# Recognition of a tyrosine-bearing face of NAD(P)H-dependent oxidoreductase subunit E

A tyrosine, set in a helical segment beside a short loop, was the most distinctive residue of the binding site on NAD(P)H-dependent oxidoreductase subunit E from Niameybacter sp. The target sequence may represent one domain of that protein, and the binder was a helical miniprotein of 94 residues. No experiment underlies this account: the structures and the binding outcomes were all computed.

Target: MEVKVCVGSACYVKGSHEVIEELHEFIKMYHLEKQVVLKAAFCLGHCTEAVSVEIDGTVYGVPKEGVKDFFDQQIYRSVRPCK

Starting binder: SKNRMRNIFEEFRDMVAMLMRNSGEELSKSEVKRFMYDTVDAVAMLDPESADAARRIVEAGVKKLDRRVGSEMVSADQYESIFNDMLELIDQLN

Predicted structure:
């Protein structure tokens, strides 16, 4: 599963460093390093008011305060082991 | 201020290098230069008084990137090395 995070200046000022850091920590905490790959991206389409994150062609706006909810809903549920 | 500019450069170094290592991908020289100038833009937005200094530092970093990396693609280690050199230039400012 690829998770692309926008690292441009506009997303940086919205908190992309914090989003990336928290996603990285959640991936480690749940031992998902082999299932989830974080990638840098440009130009994800800026229809969002938060940090742009793309999964499977869908772009989400992830506020730095909402990383846990985003991780649970869009990453963990998609890749958790079959139990 | 010098501390705020330094922190912005550190965060661009760390987040992009970590993503490159996590994905195993290299970046083209043009992509690296884009991130370097994105760092200037971030300084201009968050610490406008430092924007001119940030631009001069990135311009020096671009020259070093062009001299040091002969290939089209830049590794995570090379990216990080260029940013570390820029951070050293920031540390020399008073």
């Amino acid at each position: 599963m690829e998770v692309k995070v926008c690292v441009g200046s506009a997303c940086y000022v919205k908190g992309s460093h914090e989003v990336i850091e928290e996603l990285h920590e959640f991936i480690k905490m749940y031992h998902l390093e082999k299932q989830v790959v974080l990638k840098a991206a440009f130009c994800l389409g800026h229809c969002t008011e938060a940090v742009s994150v793309e999964i499977d062609g869908t772009v989400y706006g992830v506020p730095k305060e909402g990383v846990k909810d985003f991780f649970d809903q869009q990453i963990y549920r998609s890749v958790r082991p079959c139990k | 201020s010098k501390n705020r500019m330094r922190n912005i450069f550190e965060e661009f170094r760390d987040m992009v290098a970590m993503l490159m290592r996590n994905s195993g991908e290299e970046l083209s020289k043009s992509e690296v230069k884009r991130f370097m100038y994105d760092t200037v833009d971030a300084v201009a937005m968050l610490d406008p008084e430092s924007a001119d200094a940030a631009r001069r530092i990135v311009e020096a970093g671009v020259k070093k990137l062009d001299r040091r990396v002969g290939s089209e693609m830049v590794s995570a280690d090379q990216y990080e090395s260029i940013f570390n050199d820029m951070l050293e230039l920031i540390d020399q400012l008073n």

The binder's first helix ran from the tyrosine, target Y12, past target H17, I20 and H24 to the strand carrying L38, K39 and A40. Its second helix covered target V7, G8, S9, V13 and F42 and also reached Y12. Each mutant was made from, and compared with, the best design so far, called the reference. Mutations always refer to the binder.

## The glycine loop and the strand edge

D38S shortened a second-helix aspartate that lay against target G8. Its predicted consequence for complex formation was negligible, and the starting design remained the reference. The serine only grazed target G8, S9 and F42, and binder E31 lost touch with F42. At this stage the aspartate apparently contributed little.

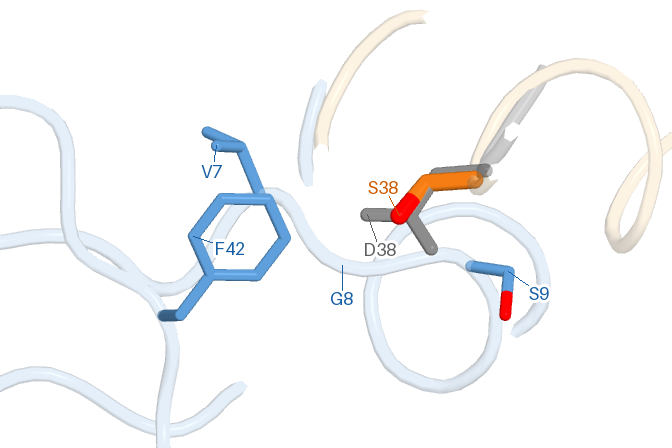
D38S near target V7, G8, S9 and F42, with the old side chain in gray, the new one in orange and target residues in blue. In every panel, a dashed line is a polar contact in that particular model; a bond that most other predictions lack is treated as absent in the text.

N22I replaced a first-helix asparagine that was hydrogen-bonded to the backbone of target L38. Taken alone, the mutant was predicted to bind about as tightly as the reference, and it was set aside. The isoleucine rested against target H24, so a nonpolar contact may have roughly repaid the lost hydrogen bond.

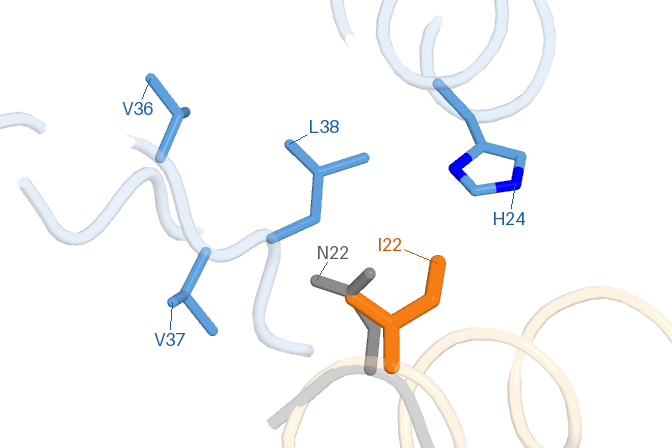
N22I beside target H24, V37 and L38.

## The tyrosine and its flanks

E11F, F12W and S23F put three large aromatic side chains on the first helix. Binder E11 had hydrogen-bonded to target Y12 and touched H17, binder F12 had leaned on the same tyrosine, and S23 had met target K39. Were the binder to take on all three, the expected result would be a large loss of binding. No reliable arrangement of the complex emerged. Crowding was plausible, but it could not be traced to one mutation.

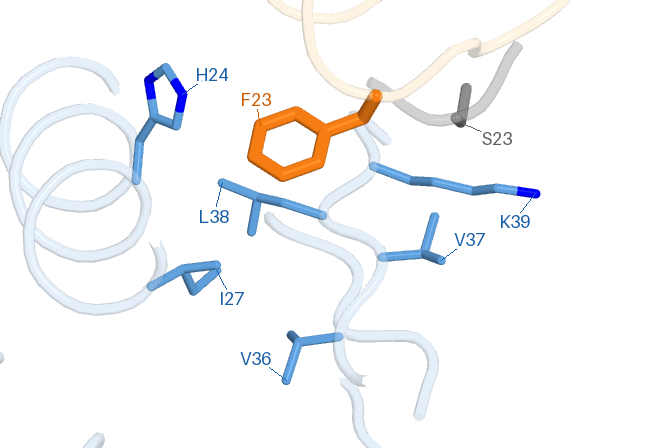
S23F near target H24, V37, L38 and K39.

F35M and A42N altered the second helix, where F35 had lain against target V7 and F42, and A42 against target Y12. The computed effect on affinity was detrimental. The methionine kept both partners, and the asparagine reached target S9 as well as Y12, but binder L46 parted from the tyrosine. Either the loss of a rigid ring or the extra polar bulk at position 42 could have been responsible.

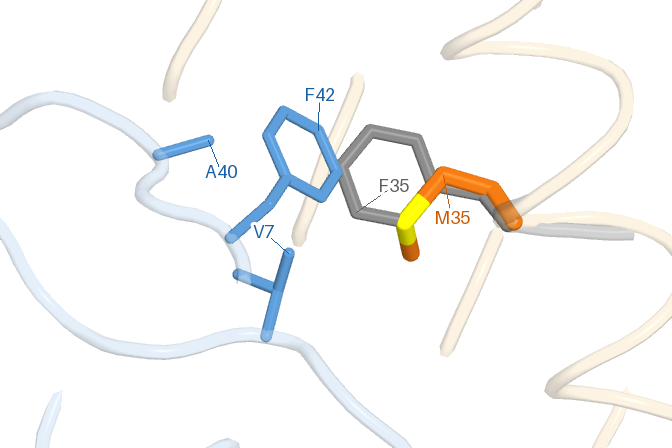
F35M among target V7, A40 and F42.

E11Y and F35W enlarged the glutamate bonded to target Y12 and the phenylalanine spanning target V7 and F42. The predicted consequence for complex formation was a severe loss. Again no dependable structure was obtained. Both mutants that behaved this way carried a ring at position 11, which cast suspicion on that site without proving the case.

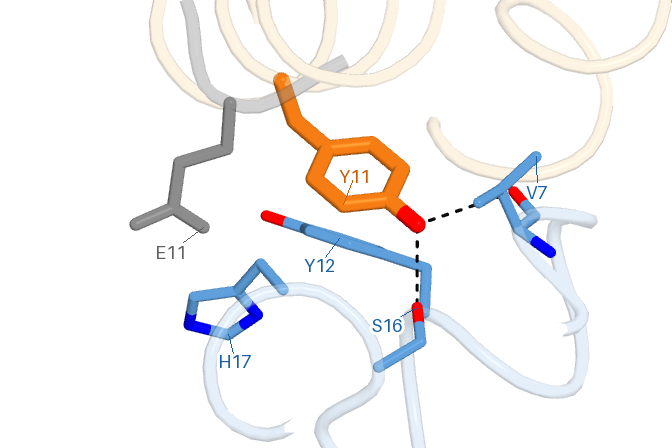
E11Y near target V7, Y12, S16 and H17.

## The strand and the phenylalanine loop

S23L enlarged the serine that met target K39 at the end of the first helix. On its own, this mutant was expected to bind less tightly than the reference. The leucine touched target V37 and K39, and binder N22 gained a hydrogen bond to target H24. However, binder L19 and E25 no longer nestled against K39, and E31 left target F42. The larger side chain probably displaced its neighbours, costing more than it added.

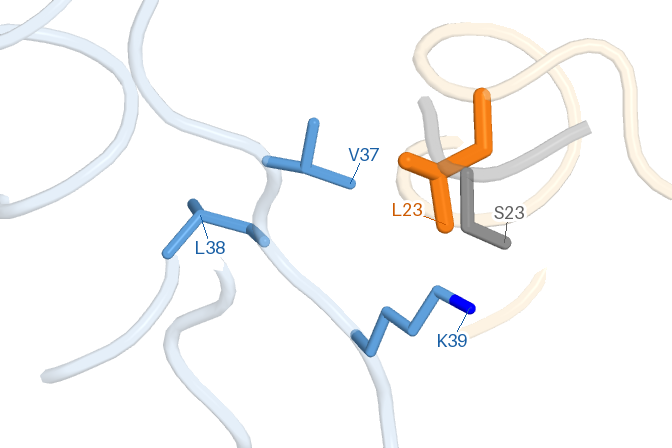
S23L beside target V37, L38 and K39.

A17V, E31Q and K63A were tested together. Of the original residues only E31, on the second helix, had a steady partner, target F42. With all three in place, the models anticipated no appreciable change in binding, and none was retained. The glutamine still touched F42 and the other two stayed clear of the target, suggesting that this contact did not require a charge.

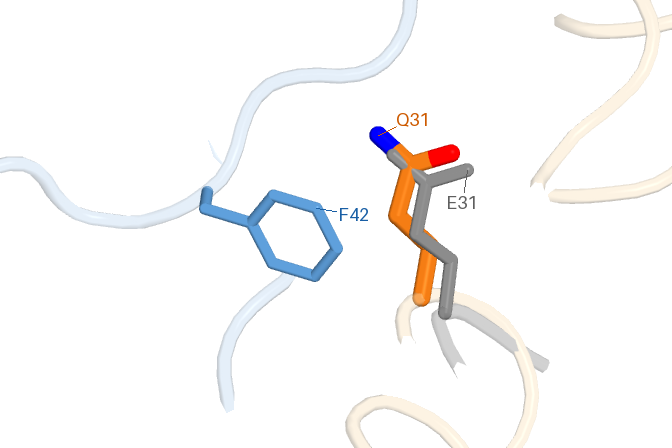
E31Q next to target F42.

E11P, F12Y and E31P changed two residues that had contacted target Y12 and one that had contacted target F42. The modelled effect on affinity was unfavourable. The binder's new tyrosine formed a hydrogen bond to the backbone of target V7, and both prolines retained nonpolar contacts. Yet position 11 no longer bonded to target Y12, and binder L46 and D38 lost contact with target Y12 and G8, respectively. Proline lacks the amide hydrogen that helps hold a helix together, so the two prolines may have masked any benefit at position 12.

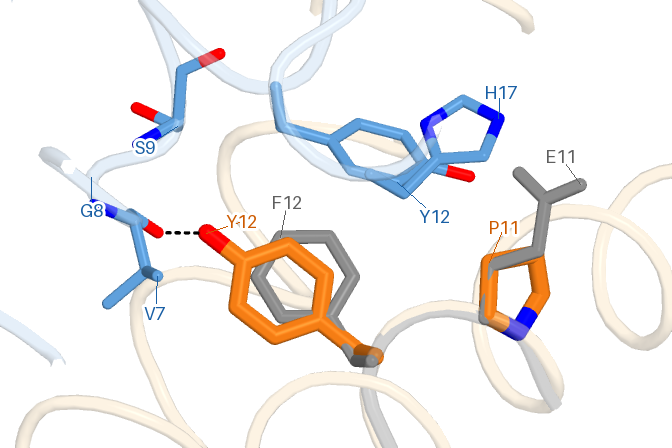
F12Y and E11P near target V7, Y12 and H17.

N22I, L27Y and E59D came as a set. N22 had bonded to the backbone of target L38, whereas L27, in the loop after the first helix, and E59, on the third helix, had no steady target contact. The predicted consequence for complex formation was a gain, and this mutant became the reference. I22 met target H24, Y27 reached target F42 and D59 stayed out of the interface, while binder D38 lost contact with target G8. Since N22I alone had been neutral, the new pairing of aromatic rings was an attractive explanation, although no mutant isolated it.

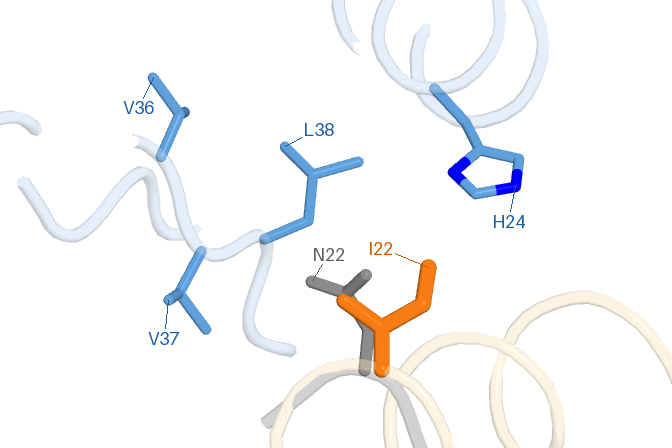
N22I, one of the three mutations, beside target H24, V37 and L38.

## The first helix against the target's helical face

E11S, M15Y and Y27W altered the hydrogen-bonding partner of target Y12, a central methionine touching target V7, Y12, H17 and I20, and the loop tyrosine on target F42. Taken together, they were predicted to weaken binding. S11 kept the hydrogen bond but fell short of target H17, Y15 kept the methionine's partners, and W27 added target A40. Elsewhere some contacts were gained, but binder V16 left target V7 and L19 left target K39. The bulkier rings may have disturbed the seating of the helix, though the serine could also have contributed.

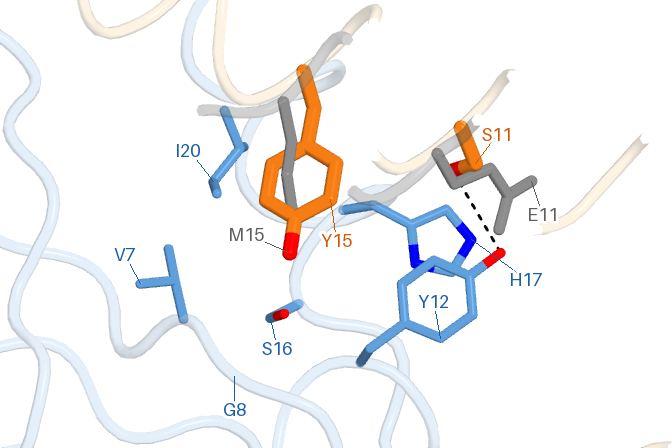
M15Y and E11S near target V7, Y12, H17 and I20.

M15V, I22N and E31D changed that same methionine, the isoleucine on target H24 and the glutamate on target F42. Were the binder to adopt them, the expected result would be a loss of binding. V15 reached target H17 and I20 but neither V7 nor Y12. N22 merely brushed H24, D31 stayed on F42, and binder L19 again lost target K39. Reduced nonpolar coverage was a likely cause, but its division among the mutations was unknown.

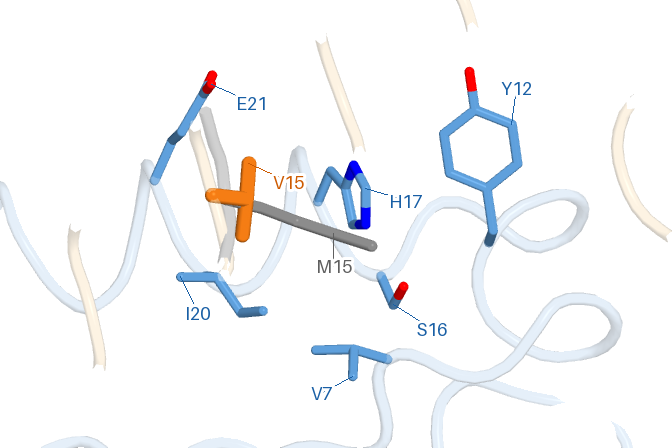
M15V near target V7, Y12, H17 and I20.

## Around the tyrosine and the serine

F12R exchanged the phenylalanine lying against target Y12 for arginine. The predicted effect on affinity was beneficial, and the mutation was carried into the reference. R12 still lay against the tyrosine and also hydrogen-bonded to the backbone of target V7. Binder D38 regained target G8 and bonded to the backbone of S9, although binder R34 lost target F42. Arginine probably suited the site because its long stem can cover a ring while its tip donates hydrogen bonds. Tyrosine here had also bonded to V7, but in the company of two prolines.

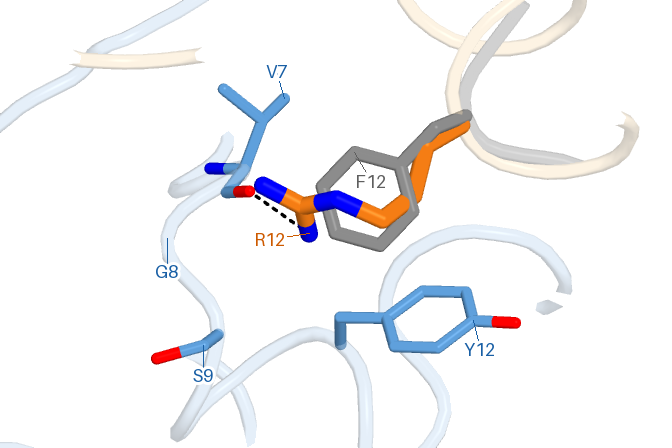
F12R beside target V7, G8, S9 and Y12.

E11Y, now tested singly, removed the glutamate that touched and hydrogen-bonded to target Y12. Its computed consequence for complex formation was a large loss. The new ring contacted target Y12 and H17 and bonded to the backbone of H17, but the bond to Y12 was gone. Binder R12 came away from target Y12, and M15 shifted from target V7 and H17 toward E21. The ring seemed to pry its neighbours from their places, consistent with the severe predictions for both earlier mutants carrying an aromatic residue here.

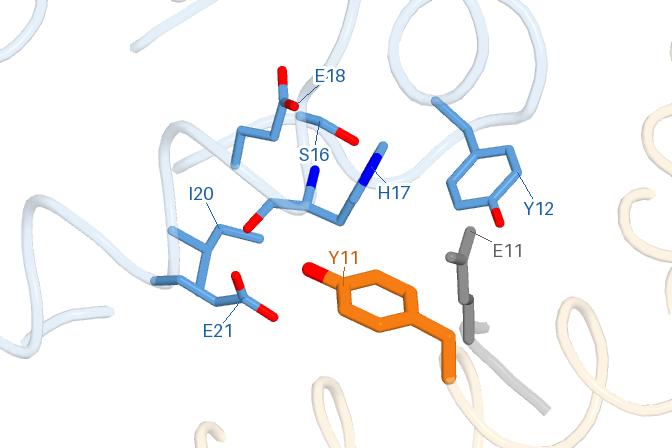
E11Y near target Y12, H17, I20 and E21.

A42E put a charged side chain in place of the alanine tucked against target S9 and Y12. Taken alone, the mutant was predicted to bind far less tightly than the reference. The glutamate hydrogen-bonded to both the side chain and the backbone of S9, but the binder shifted on the target. Binder I8 and R12 lost contact with target Y12, and E11 bonded to S9 instead of the tyrosine. There was apparently too little room for glutamate in the original arrangement, and the new hydrogen bonds did not compensate.

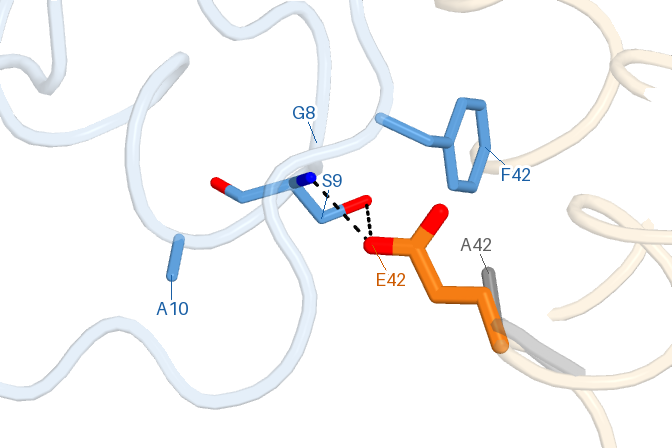
A42E near target G8, S9, A10 and F42, with the old binder superimposed on the mutant's pose.

E31A and A42R shortened the glutamate on target F42 and lengthened the alanine on target S9 and Y12. With both changes, the expected result was a drastic loss of binding. The complex could not be modelled with confidence. E31A could not be cleared of blame, but asparagine, glutamate and arginine at position 42 had now all accompanied predicted losses. That pattern suggested limited space, whatever the charge.

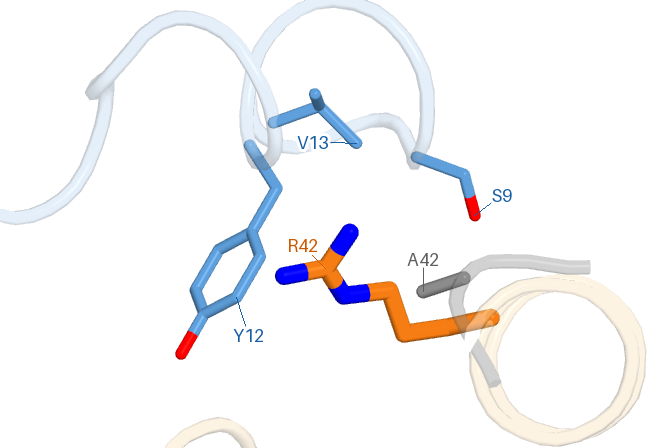
A42R near target S9, Y12 and V13.

## The rim and the hydrophobic groove

E31Q and N84D neutralized the glutamate touching target F42 and charged a fourth-helix asparagine that had no steady target contact. The modelled effect on affinity was favourable, and both mutations entered the reference. Q31 made only glancing contact with F42, and D84 had no steady partner on the target. The contacts did not explain the gain, and E31Q had earlier belonged to a neutral combination.

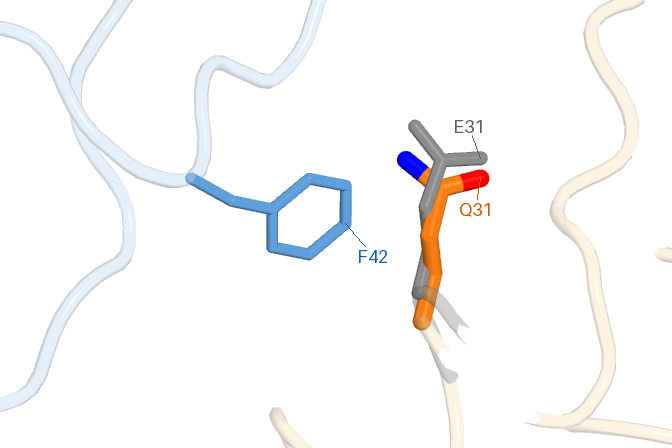
E31Q, one of the two mutations, next to target F42.

L19Q and Y27H changed a first-helix leucine seated among target I20, L38, K39 and A40, and the loop tyrosine on target F42. The predicted consequence for complex formation was a heavy loss. Q19 kept K39 and A40 and bonded to the backbone of A40, but it lost I20 and L38. H27 still touched F42. Placing a polar amide in a greasy groove was the likelier cause, although the smaller ring at position 27 may have shared the cost.

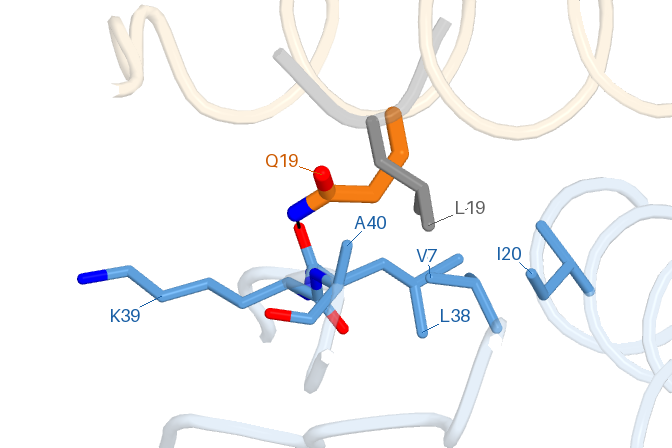
L19Q among target I20, L38, K39 and A40.

I22N restored the original asparagine in place of the isoleucine resting on target H24. By itself, the reversion was expected to loosen binding, and isoleucine was kept. The asparagine only skimmed target V37 and L38, without recovering its former backbone hydrogen bond. This may explain why the two residues were equivalent in the starting design but not here: the nonpolar contact was now surrendered with nothing in return.

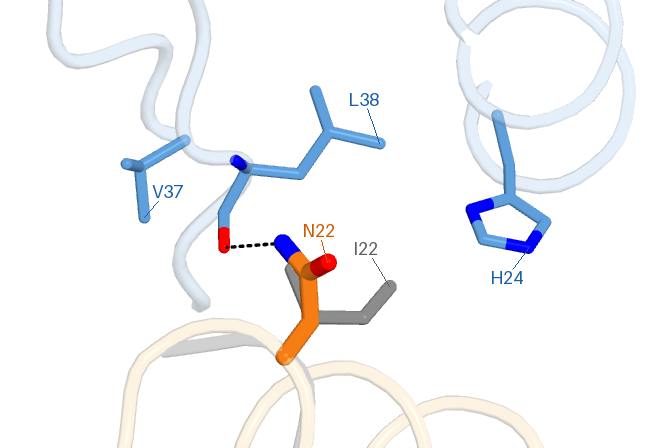
I22N beside target H24, V37 and L38.

## What the target asked of a binder

The best design carried F12R, N22I, L27Y, E31Q, E59D and N84D. It was predicted to bind far better than the starting design, and its interface was modelled with confidence.

Final binder: SKNRMRNIFEERRDMVAMLMRISGEEYSKSQVKRFMYDTVDAVAMLDPESADAARRIVDAGVKKLDRRVGSEMVSADQYESIFDDMLELIDQLN

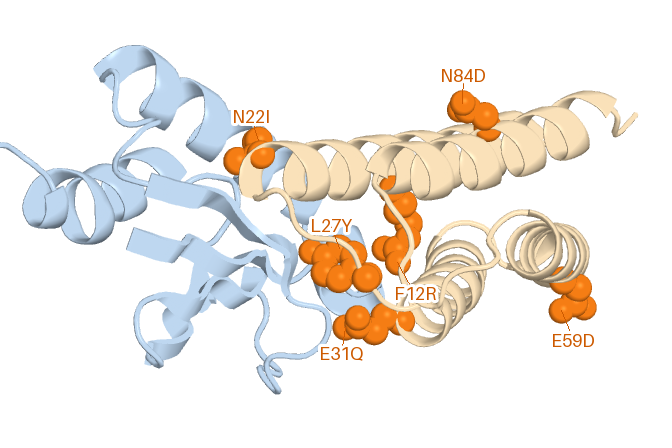
The whole final complex, with the target in pale blue, the binder in pale orange and the side chains that differ from the start as orange spheres.

The predictions favoured a binder that enclosed target Y12, using binder I8, E11, R12, A42 and L46. Glutamate at position 11 hydrogen-bonded to the tyrosine, arginine at 12 covered it while reaching the backbone of target V7, and alanine at 42 left room for the close approach. Binder D38 added hydrogen bonds to target S9, though it had been replaceable in the starting design.

Farther along, the favoured side chains were mostly nonpolar: a long, flexible methionine at 15 across target V7, H17 and I20, leucine at 19 against I20 and L38, and isoleucine at 22 on H24. Binder F35 and Y27 offered aromatic rings to target F42, and a small serine at 23 sat beside the salt bridge between binder E25 and target K39. The preferences at 15, 19, 27 and 35 rested on combined mutations and were less certain.

The predictions disfavoured aromatic rings at 11, larger polar or charged residues at 42, and added bulk at 23. More tentatively, they disfavoured a polar residue at 19 and prolines in the contacting helices. New hydrogen bonds tended to accompany a predicted loss when they came at the expense of the contacts around target Y12 or in the hydrophobic groove.